Nanobody mutations against a Bacteroidales nucleotidyltransferase

The target was a nucleotidyltransferase from Bacteroidales, possibly a single domain of the protein. Its site ran from a loop (His51 to Asp55), along a helix bearing Tyr56, Val57, Tyr60, Phe61, Lys64 and Asp65, to a strand (Asp76 to Glu79) and the residues on either side of it. All structures and all effects on binding described here came from computation, not from experiment.

Target sequence: MKLIELNLQRILDLCRKHKVKTLSVFGSILTDRFNDQSDVDLLVDFEPIDHDTFDYVGNYFDLKDSLEQLFNRKVDLIEYGKNLNPIFKALVDKKKQLIYG

Starting nanobody: QVQLVESGGGLVQAGGSLRLSCAASGSGISVKLMGWYRQAPGKQREVVATSDPLGYANYADSVKGRFTISRDNDKNTVDLQMNNLKPEDTADYYCRAHIFSDDSPGEDYWGQGTQVTVSS

Structure prediction before any mutation:
Amino acid sequence: MKLIELNLQRILDLCRKHKVKTLSVFGSILTDRFNDQSDVDLLVDFEPIDHDTFDYVGNYFDLKDSLEQLFNRKVDLIEYGKNLNPIFKALVDKKKQLIYG
Amino acid sequence: QVQLVESGGGLVQAGGSLRLSCAASGSGISVKLMGWYRQAPGKQREVVATSDPLGYANYADSVKGRFTISRDNDKNTVDLQMNNLKPEDTADYYCRAHIFSDDSPGEDYWGQGTQVTVSS
């Protein structure tokens, strides 16, 4: 996971700025198939927010854009929670790696 | 295949109104996060309004009180009602959505854009 290690401090800064509770990697980045054309697959869970004072949707999109700029590639930023497909969640829970939180 | 299509742009006099619409189409889709962005010539794209699945809406300070975002989850549409338009609102307007489908736990999509021109 050279890409994560090289950018770790900036990733942590983005997580704090965007009220991330946890951030994990999954998918090809954890395998030998990861290359310069691979997307970065991330699972995000956010801290609870005050809907009256905090733009959740804007925050999500801003974080995604910032991560894509940082990694110079597409980022699949997937919210980790109760709405996640149960079969997908079970598979990713076995093979994800926490990077923040 | 998921697509976002904007409509409703055009030329309007200052003080006038326009309603933009964004329709999401595709098999087995669920639209979660939606927003309108705009980009004026020579400027960076900026967020205008956002809508979450719980019905919370947020607006840029420059449009508060004049613009209203609304969504229809049954039709997978998000509209932007723009009232009391000013020349400064002239821009290309883009719809953005984070959409779940049968084959994906979530991807972001952009529409092609619709031009709004506000003349004095």
């Amino acid at each position: 996971m050279k890409l994560i290690e090289l950018n770790l401090q900036r990733i942590l800064d983005l997580c704090r700025k965007h009220k991330v509770k946890t951030l994990s990697v999954f998918g090809s980045i954890l395998t030998d198939r990861f290359n310069d054309q691979s997307d970065v697959d991330l699972l995000v869970d956010f801290e609870p927010i005050d809907h009256d004072t905090f733009d959740y949707v804007g925050n999500y999109f801003d974080l995604k854009d910032s991560l894509e700029q940082l990694f110079n590639r597409k980022v699949d930023l997937i919210e980790y929670g109760k709405n996640l497909n149960p079969i997908f969640k079970a598979l990713v829970d076995k093979k994800k790696q926490l990077i923040y939180g | 295949q998921v697509q976002l299509v904007e409509s409703g742009g055009g030329l309007v006099q200052a003080g006038g109104s326009l309603r933009l619409s964004c329709a999401a189409s595709g098999s087995g889709i669920s639209v979660k996060l939606m927003g309108w962005y705009r980009q004026a010539p020579g400027k960076q794209r900026e967020v205008v309004a956002t809508s979450d699945p719980l019905g919370y809406a947020n607006y840029a300070d420059s449009v508060k009180g004049r613009f209203t975002i609304s969504r229809d989850n049954d039709k997978n549409t998000v509209d932007l009602q723009m009232n009391n338009l000013k020349p400064e609102d002239t821009a290309d307007y883009y719809c953005r959505a984070h959409i779940f489908s049968d084959d994906s736990p979530g991807e972001d999509y952009w529409g092609q854009g619709t031009q709004v021109t506000v003349s004095s």

Residues are numbered sequentially along each chain, not by an antibody scheme. Mutations were all in the nanobody, and each design was made from and compared with the reference, the best design up to that point.

The first design carried Asp52→Met in CDR2, where the aspartate only grazed target His51 and Val57. It was a poorer predicted binder and could not be placed reliably on the target. Such light contacts hardly explain the loss, though a long, nonpolar side chain may have suited the spot badly.

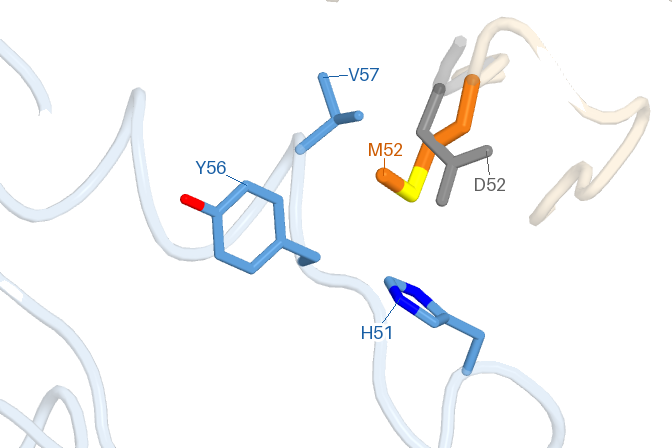
Asp52→Met near target His51, Tyr56 and Val57, with the old side chain gray, the new one orange and target residues blue. In every panel, a dashed line is a polar contact in that particular model; the text follows the consensus of the predictions, so the two can differ.

Asp108→Glu lengthened a CDR3 residue that lay against target Phe61 and formed a salt bridge with Lys64. This too gave a poorer predicted binder, with an uncertain pose. The charge was unchanged, so the extra methylene was probably hard to accommodate beside the helix.

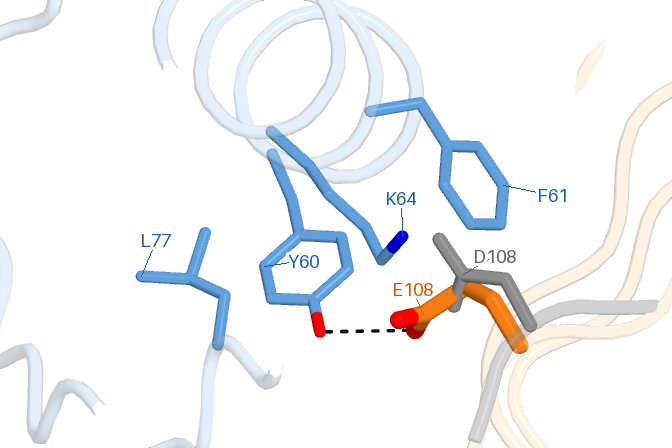
Asp108→Glu with target Tyr60, Phe61, Lys64 and Leu77.

Next door, Glu107→Gly removed a side chain that paired with target Lys74 but also sat near the like-charged Asp76. Predicted binding was about the same, and the reference stayed. Glycine made no lasting contact, and nanobody Asp108 now lay near target Asp65. The lost attraction and lost repulsion may have roughly cancelled.

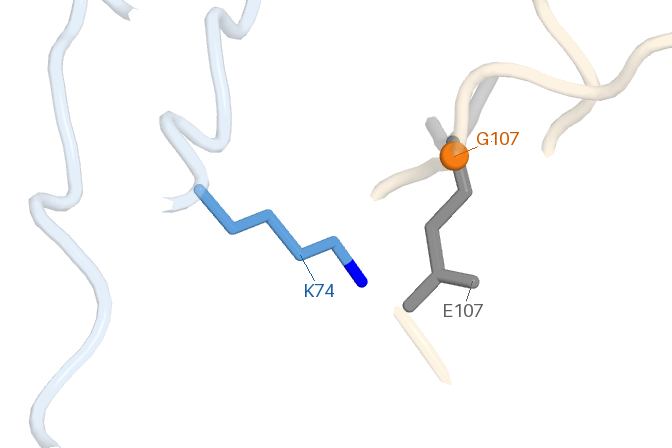
Glu107→Gly with target Lys74.

In CDR2, Tyr56→Thr replaced a ring that rested on target His51. The result was a poorer predicted binder with no dependable placement. A short, branched side chain presumably could not cover the histidine as the ring had.

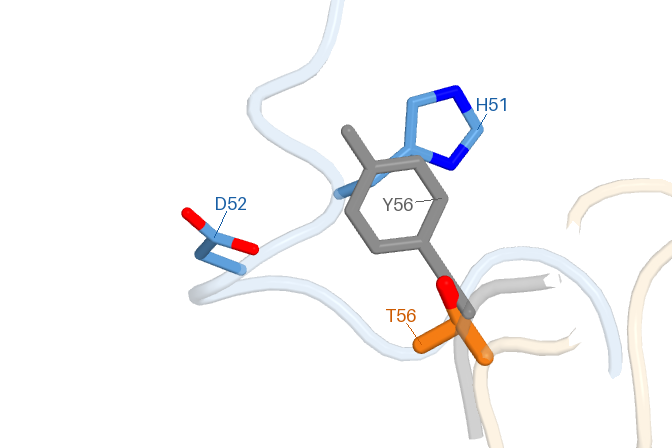
Tyr56→Thr with target His51 and Asp52.

Asn58→Ser shortened a CDR2 residue that touched target Asp55. The design was neither a better nor a poorer predicted binder and was not kept. Serine still reached Asp55, suggesting that the amide had added little.

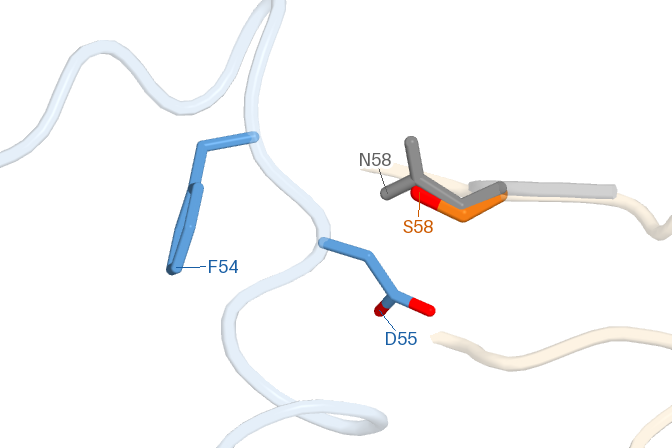
Asn58→Ser with target Phe54 and Asp55.

Thr50→Ala altered a CDR2 residue that hydrogen-bonded to target Asp55 and packed against it and Val57. A far poorer predicted binder resulted, and its position on the target was unresolved. Threonine offers a hydroxyl to the carboxylate and a methyl for packing, and losing that combination was the likely cause.

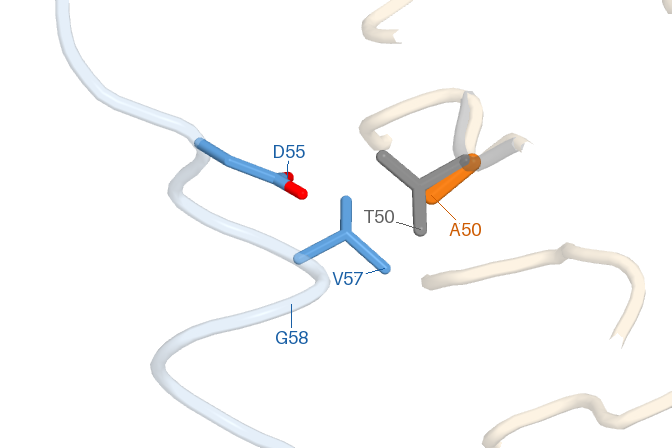
Thr50→Ala, laid onto the reference pose, with target Asp55, Val57 and Gly58.

Val31→Ile enlarged a CDR1 residue that had no consistent contact with the target. Predicted binding hardly moved, and the mutation was dropped. Isoleucine also stayed out of contact, which probably accounts for the indifference.

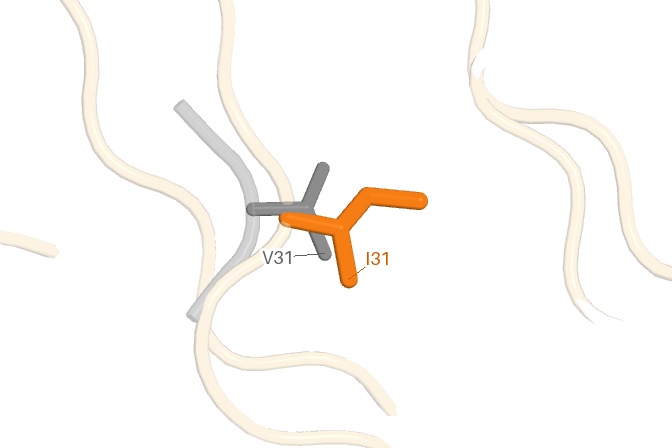
Val31→Ile, with no target residue near enough to draw.

Tyr56→Trp put a larger ring in place of the one on target His51. This was a comparable predicted binder, so the starting nanobody remained the reference. Tryptophan kept the His51 contact and also reached target Asp52, apparently for no net benefit.

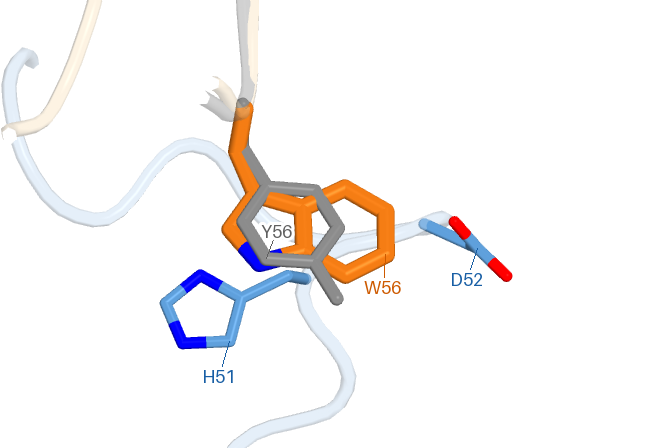
Tyr56→Trp with target His51 and Asp52.

Asp108→Ser exchanged the aspartate that touched target Phe61 and paired with Lys64 for a small, neutral residue. It made a better predicted binder and became the reference. Serine lay against Lys64 without a salt bridge, and nanobody Arg96 was no longer close to that lysine's like charge. Given the glutamate result, a compact side chain and relief of this repulsion may have mattered more than the ion pair.

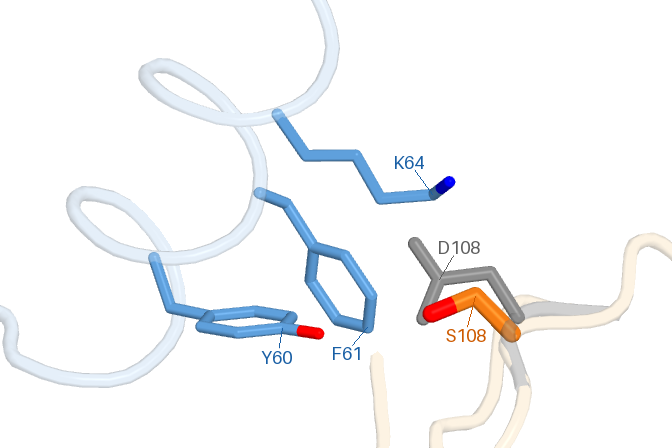
Asp108→Ser with target Tyr60, Phe61 and Lys64.

With Ser108 in place, Arg96→Val changed a CDR3 residue that lay on target Phe61 and formed a salt bridge with Asp65. The design was a much poorer predicted binder and lacked a reliable pose. Valine has neither the reach nor the charge of arginine, so both interactions were probably forfeited.

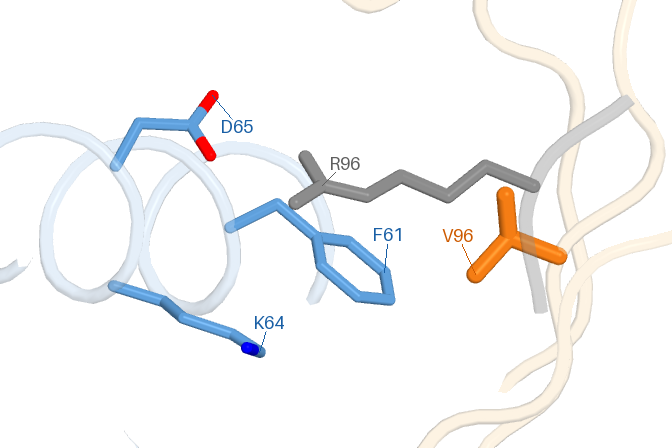
Arg96→Val with target Phe61, Lys64 and Asp65.

Tyr56→Trp was then made in the Ser108 reference, where the tyrosine still leaned on target His51. Once more it gave an equivalent predicted binder and was set aside. The indole again touched His51 and Asp52, and its extra surface seemed to bring nothing.

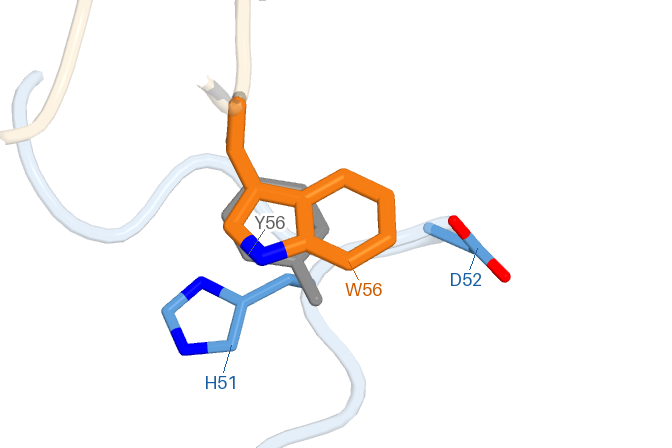
Tyr56→Trp in the Ser108 background, with target His51 and Asp52.

In CDR1, Lys32→His replaced a lysine that had no stable partner on the target. This was a far better predicted binder and took over as the reference. Histidine hydrogen-bonded to target Glu79 and packed against Lys82. Elsewhere, nanobody Asp52 gained a hydrogen bond to target His51, and nanobody Thr50 and Phe100 gained packing on target Asp55 and Lys82, respectively. A mostly neutral ring can donate a hydrogen bond to glutamate without repelling the nearby lysine, which may have settled the whole interface.

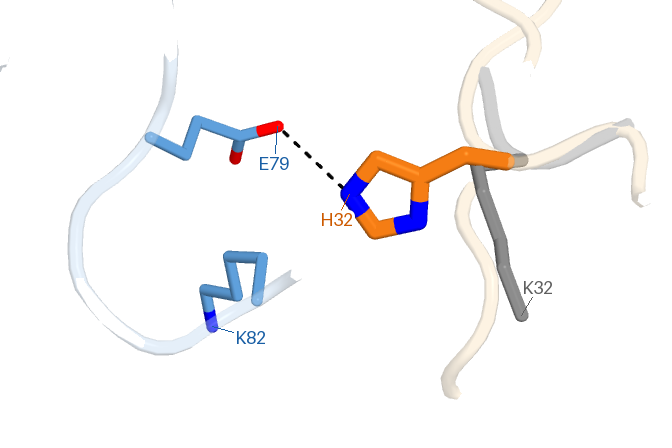
Lys32→His with target Glu79 and Lys82.

Asn58→His followed, at the residue whose only contact was target Asp55. It yielded a better predicted binder, and the reference now held Ser108, His32 and His58. The new histidine hydrogen-bonded to the backbone of target His51 and Phe54 and lay against Thr53, Phe54 and Asp55. Nanobody Tyr56 picked up target Asp52, while nanobody Pro105 gained target Leu84 but lost a backbone hydrogen bond to Asn83. The ring's two nitrogens and broad face probably engaged this loop more fully than asparagine or serine could.

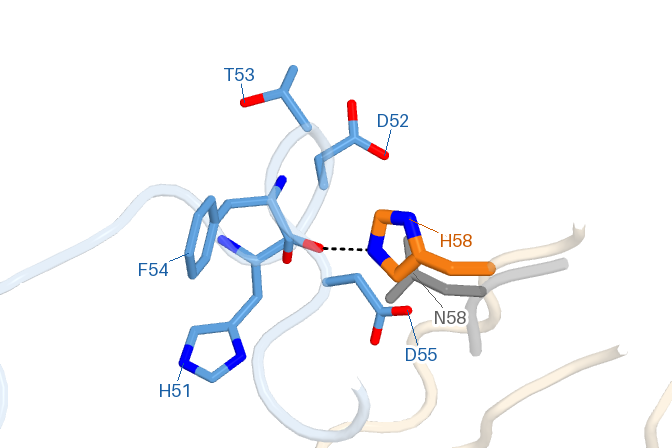
Asn58→His with target His51, Asp52, Thr53, Phe54 and Asp55.

Phe100→Pro replaced a CDR3 ring lying across target Lys82 and Asn83. The design was a poorer predicted binder. Proline made no persistent contact and nanobody Pro105 lost target Leu84, although nanobody Asp102 gained a backbone hydrogen bond to target Asn85. Lost packing and an altered CDR3 shape were both plausible causes.

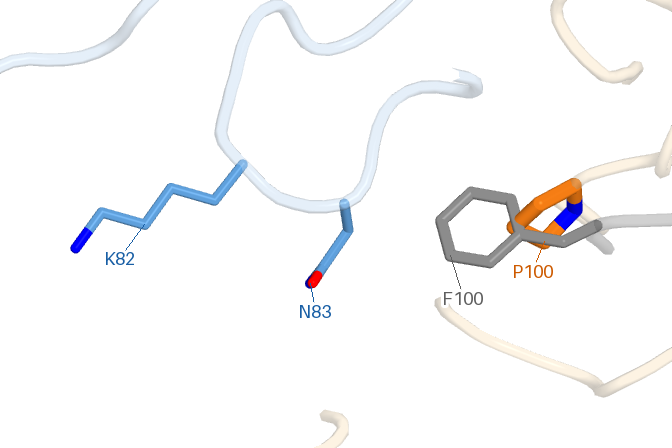
Phe100→Pro with target Lys82 and Asn83.

Tyr56→Phe removed the hydroxyl from the ring now touching target His51 and Asp52. Predicted binding was essentially level with the reference, which kept its tyrosine. Both contacts survived, and the substitutions at this position together suggested that the aromatic ring was what counted.

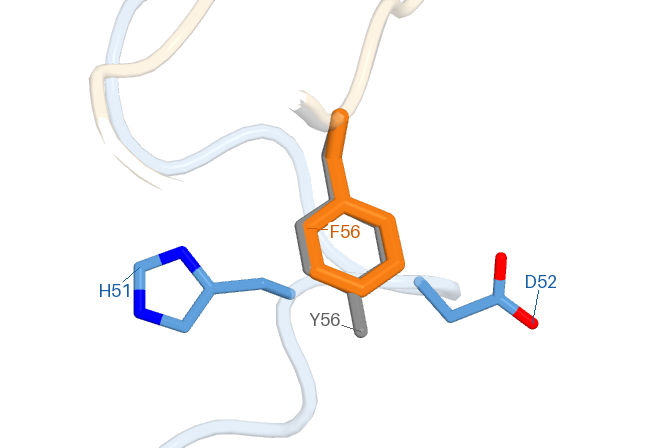
Tyr56→Phe with target His51 and Asp52.

His98→Arg changed a CDR3 residue that hydrogen-bonded to target Tyr60 and packed against Tyr60 and Phe61. It was a far poorer predicted binder, for which no trustworthy pose emerged. A long, charged side chain probably fitted badly where a compact ring had met the two aromatics.

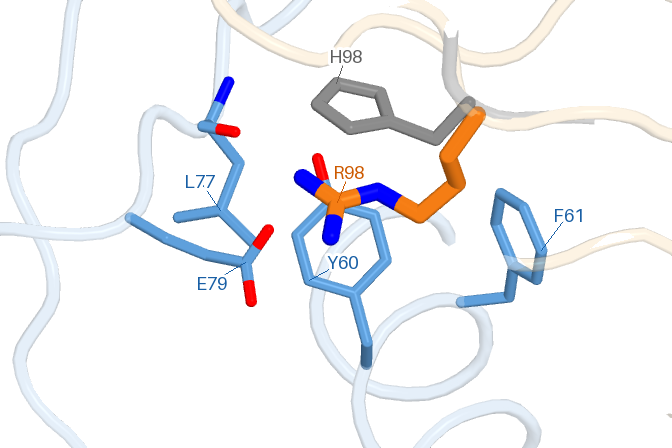
His98→Arg, laid onto the reference pose, with target Tyr60, Phe61, Leu77 and Glu79.

His98→Phe put a nonpolar ring in place of the same histidine on target Tyr60 and Phe61. This also produced a much poorer predicted binder. Phenylalanine touched Tyr60 and Ile78 but lost the hydrogen bond and the Phe61 contact. Nanobody His32 also lost its bond to target Glu79, and nanobody Pro105 its packing on target Leu84. The position seemed to need histidine's small size and hydrogen bonding together.

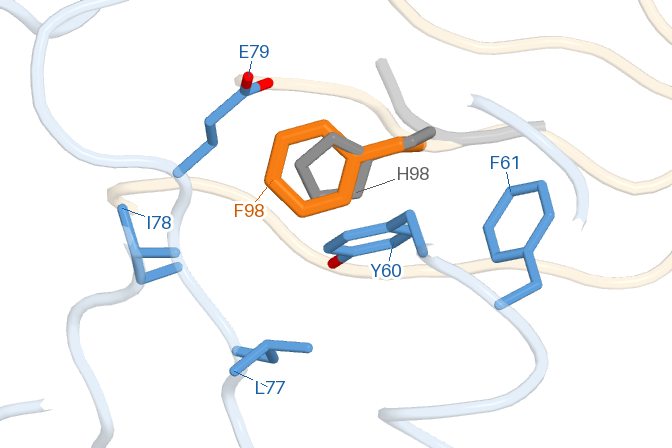
His98→Phe with target Tyr60, Phe61, Leu77, Ile78 and Glu79.

The best design overall was Lys32→His/Asn58→His/Asp108→Ser, a far better predicted binder than the starting nanobody, with a confidently modelled interface.

Final nanobody: QVQLVESGGGLVQAGGSLRLSCAASGSGISVHLMGWYRQAPGKQREVVATSDPLGYAHYADSVKGRFTISRDNDKNTVDLQMNNLKPEDTADYYCRAHIFSDDSPGESYWGQGTQVTVSS

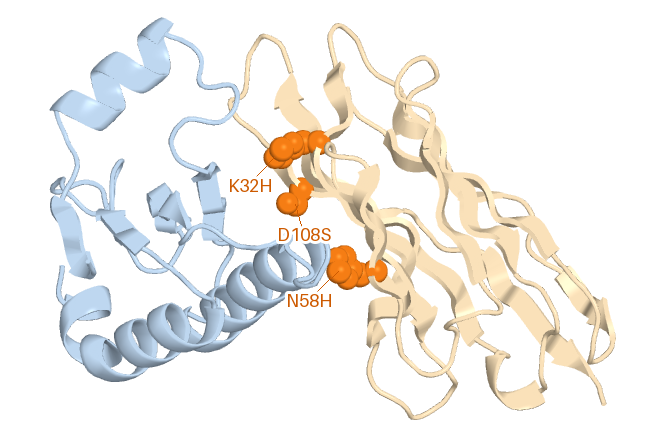
The final complex, with the target pale blue, the nanobody pale orange and the mutated side chains as orange spheres.

On the target's helix, the predictions favored nanobody His98 against Tyr60 and Phe61, Arg96 reaching Asp65, and a small, neutral residue at position 108 beside Lys64. Nanobody Leu33 covered the helix's hydrophobic face and Pro105 met target Ile78, Leu84 and Phe88, though neither was varied. For the loop from His51 to Asp55, the predictions favored Thr50 and Asp52 as hydrogen-bonding partners, an aromatic ring at 56 and histidine at 58. Near target Glu79 and Lys82, they favored histidine at 32 and phenylalanine at 100. Positions 31 and 107 tolerated the one change tried at each. The mutations to avoid, by these predictions, were those that shrank 50, 56 or 96, lengthened the acid at 108, put methionine at 52 or proline at 100, or replaced His98 with something bulkier.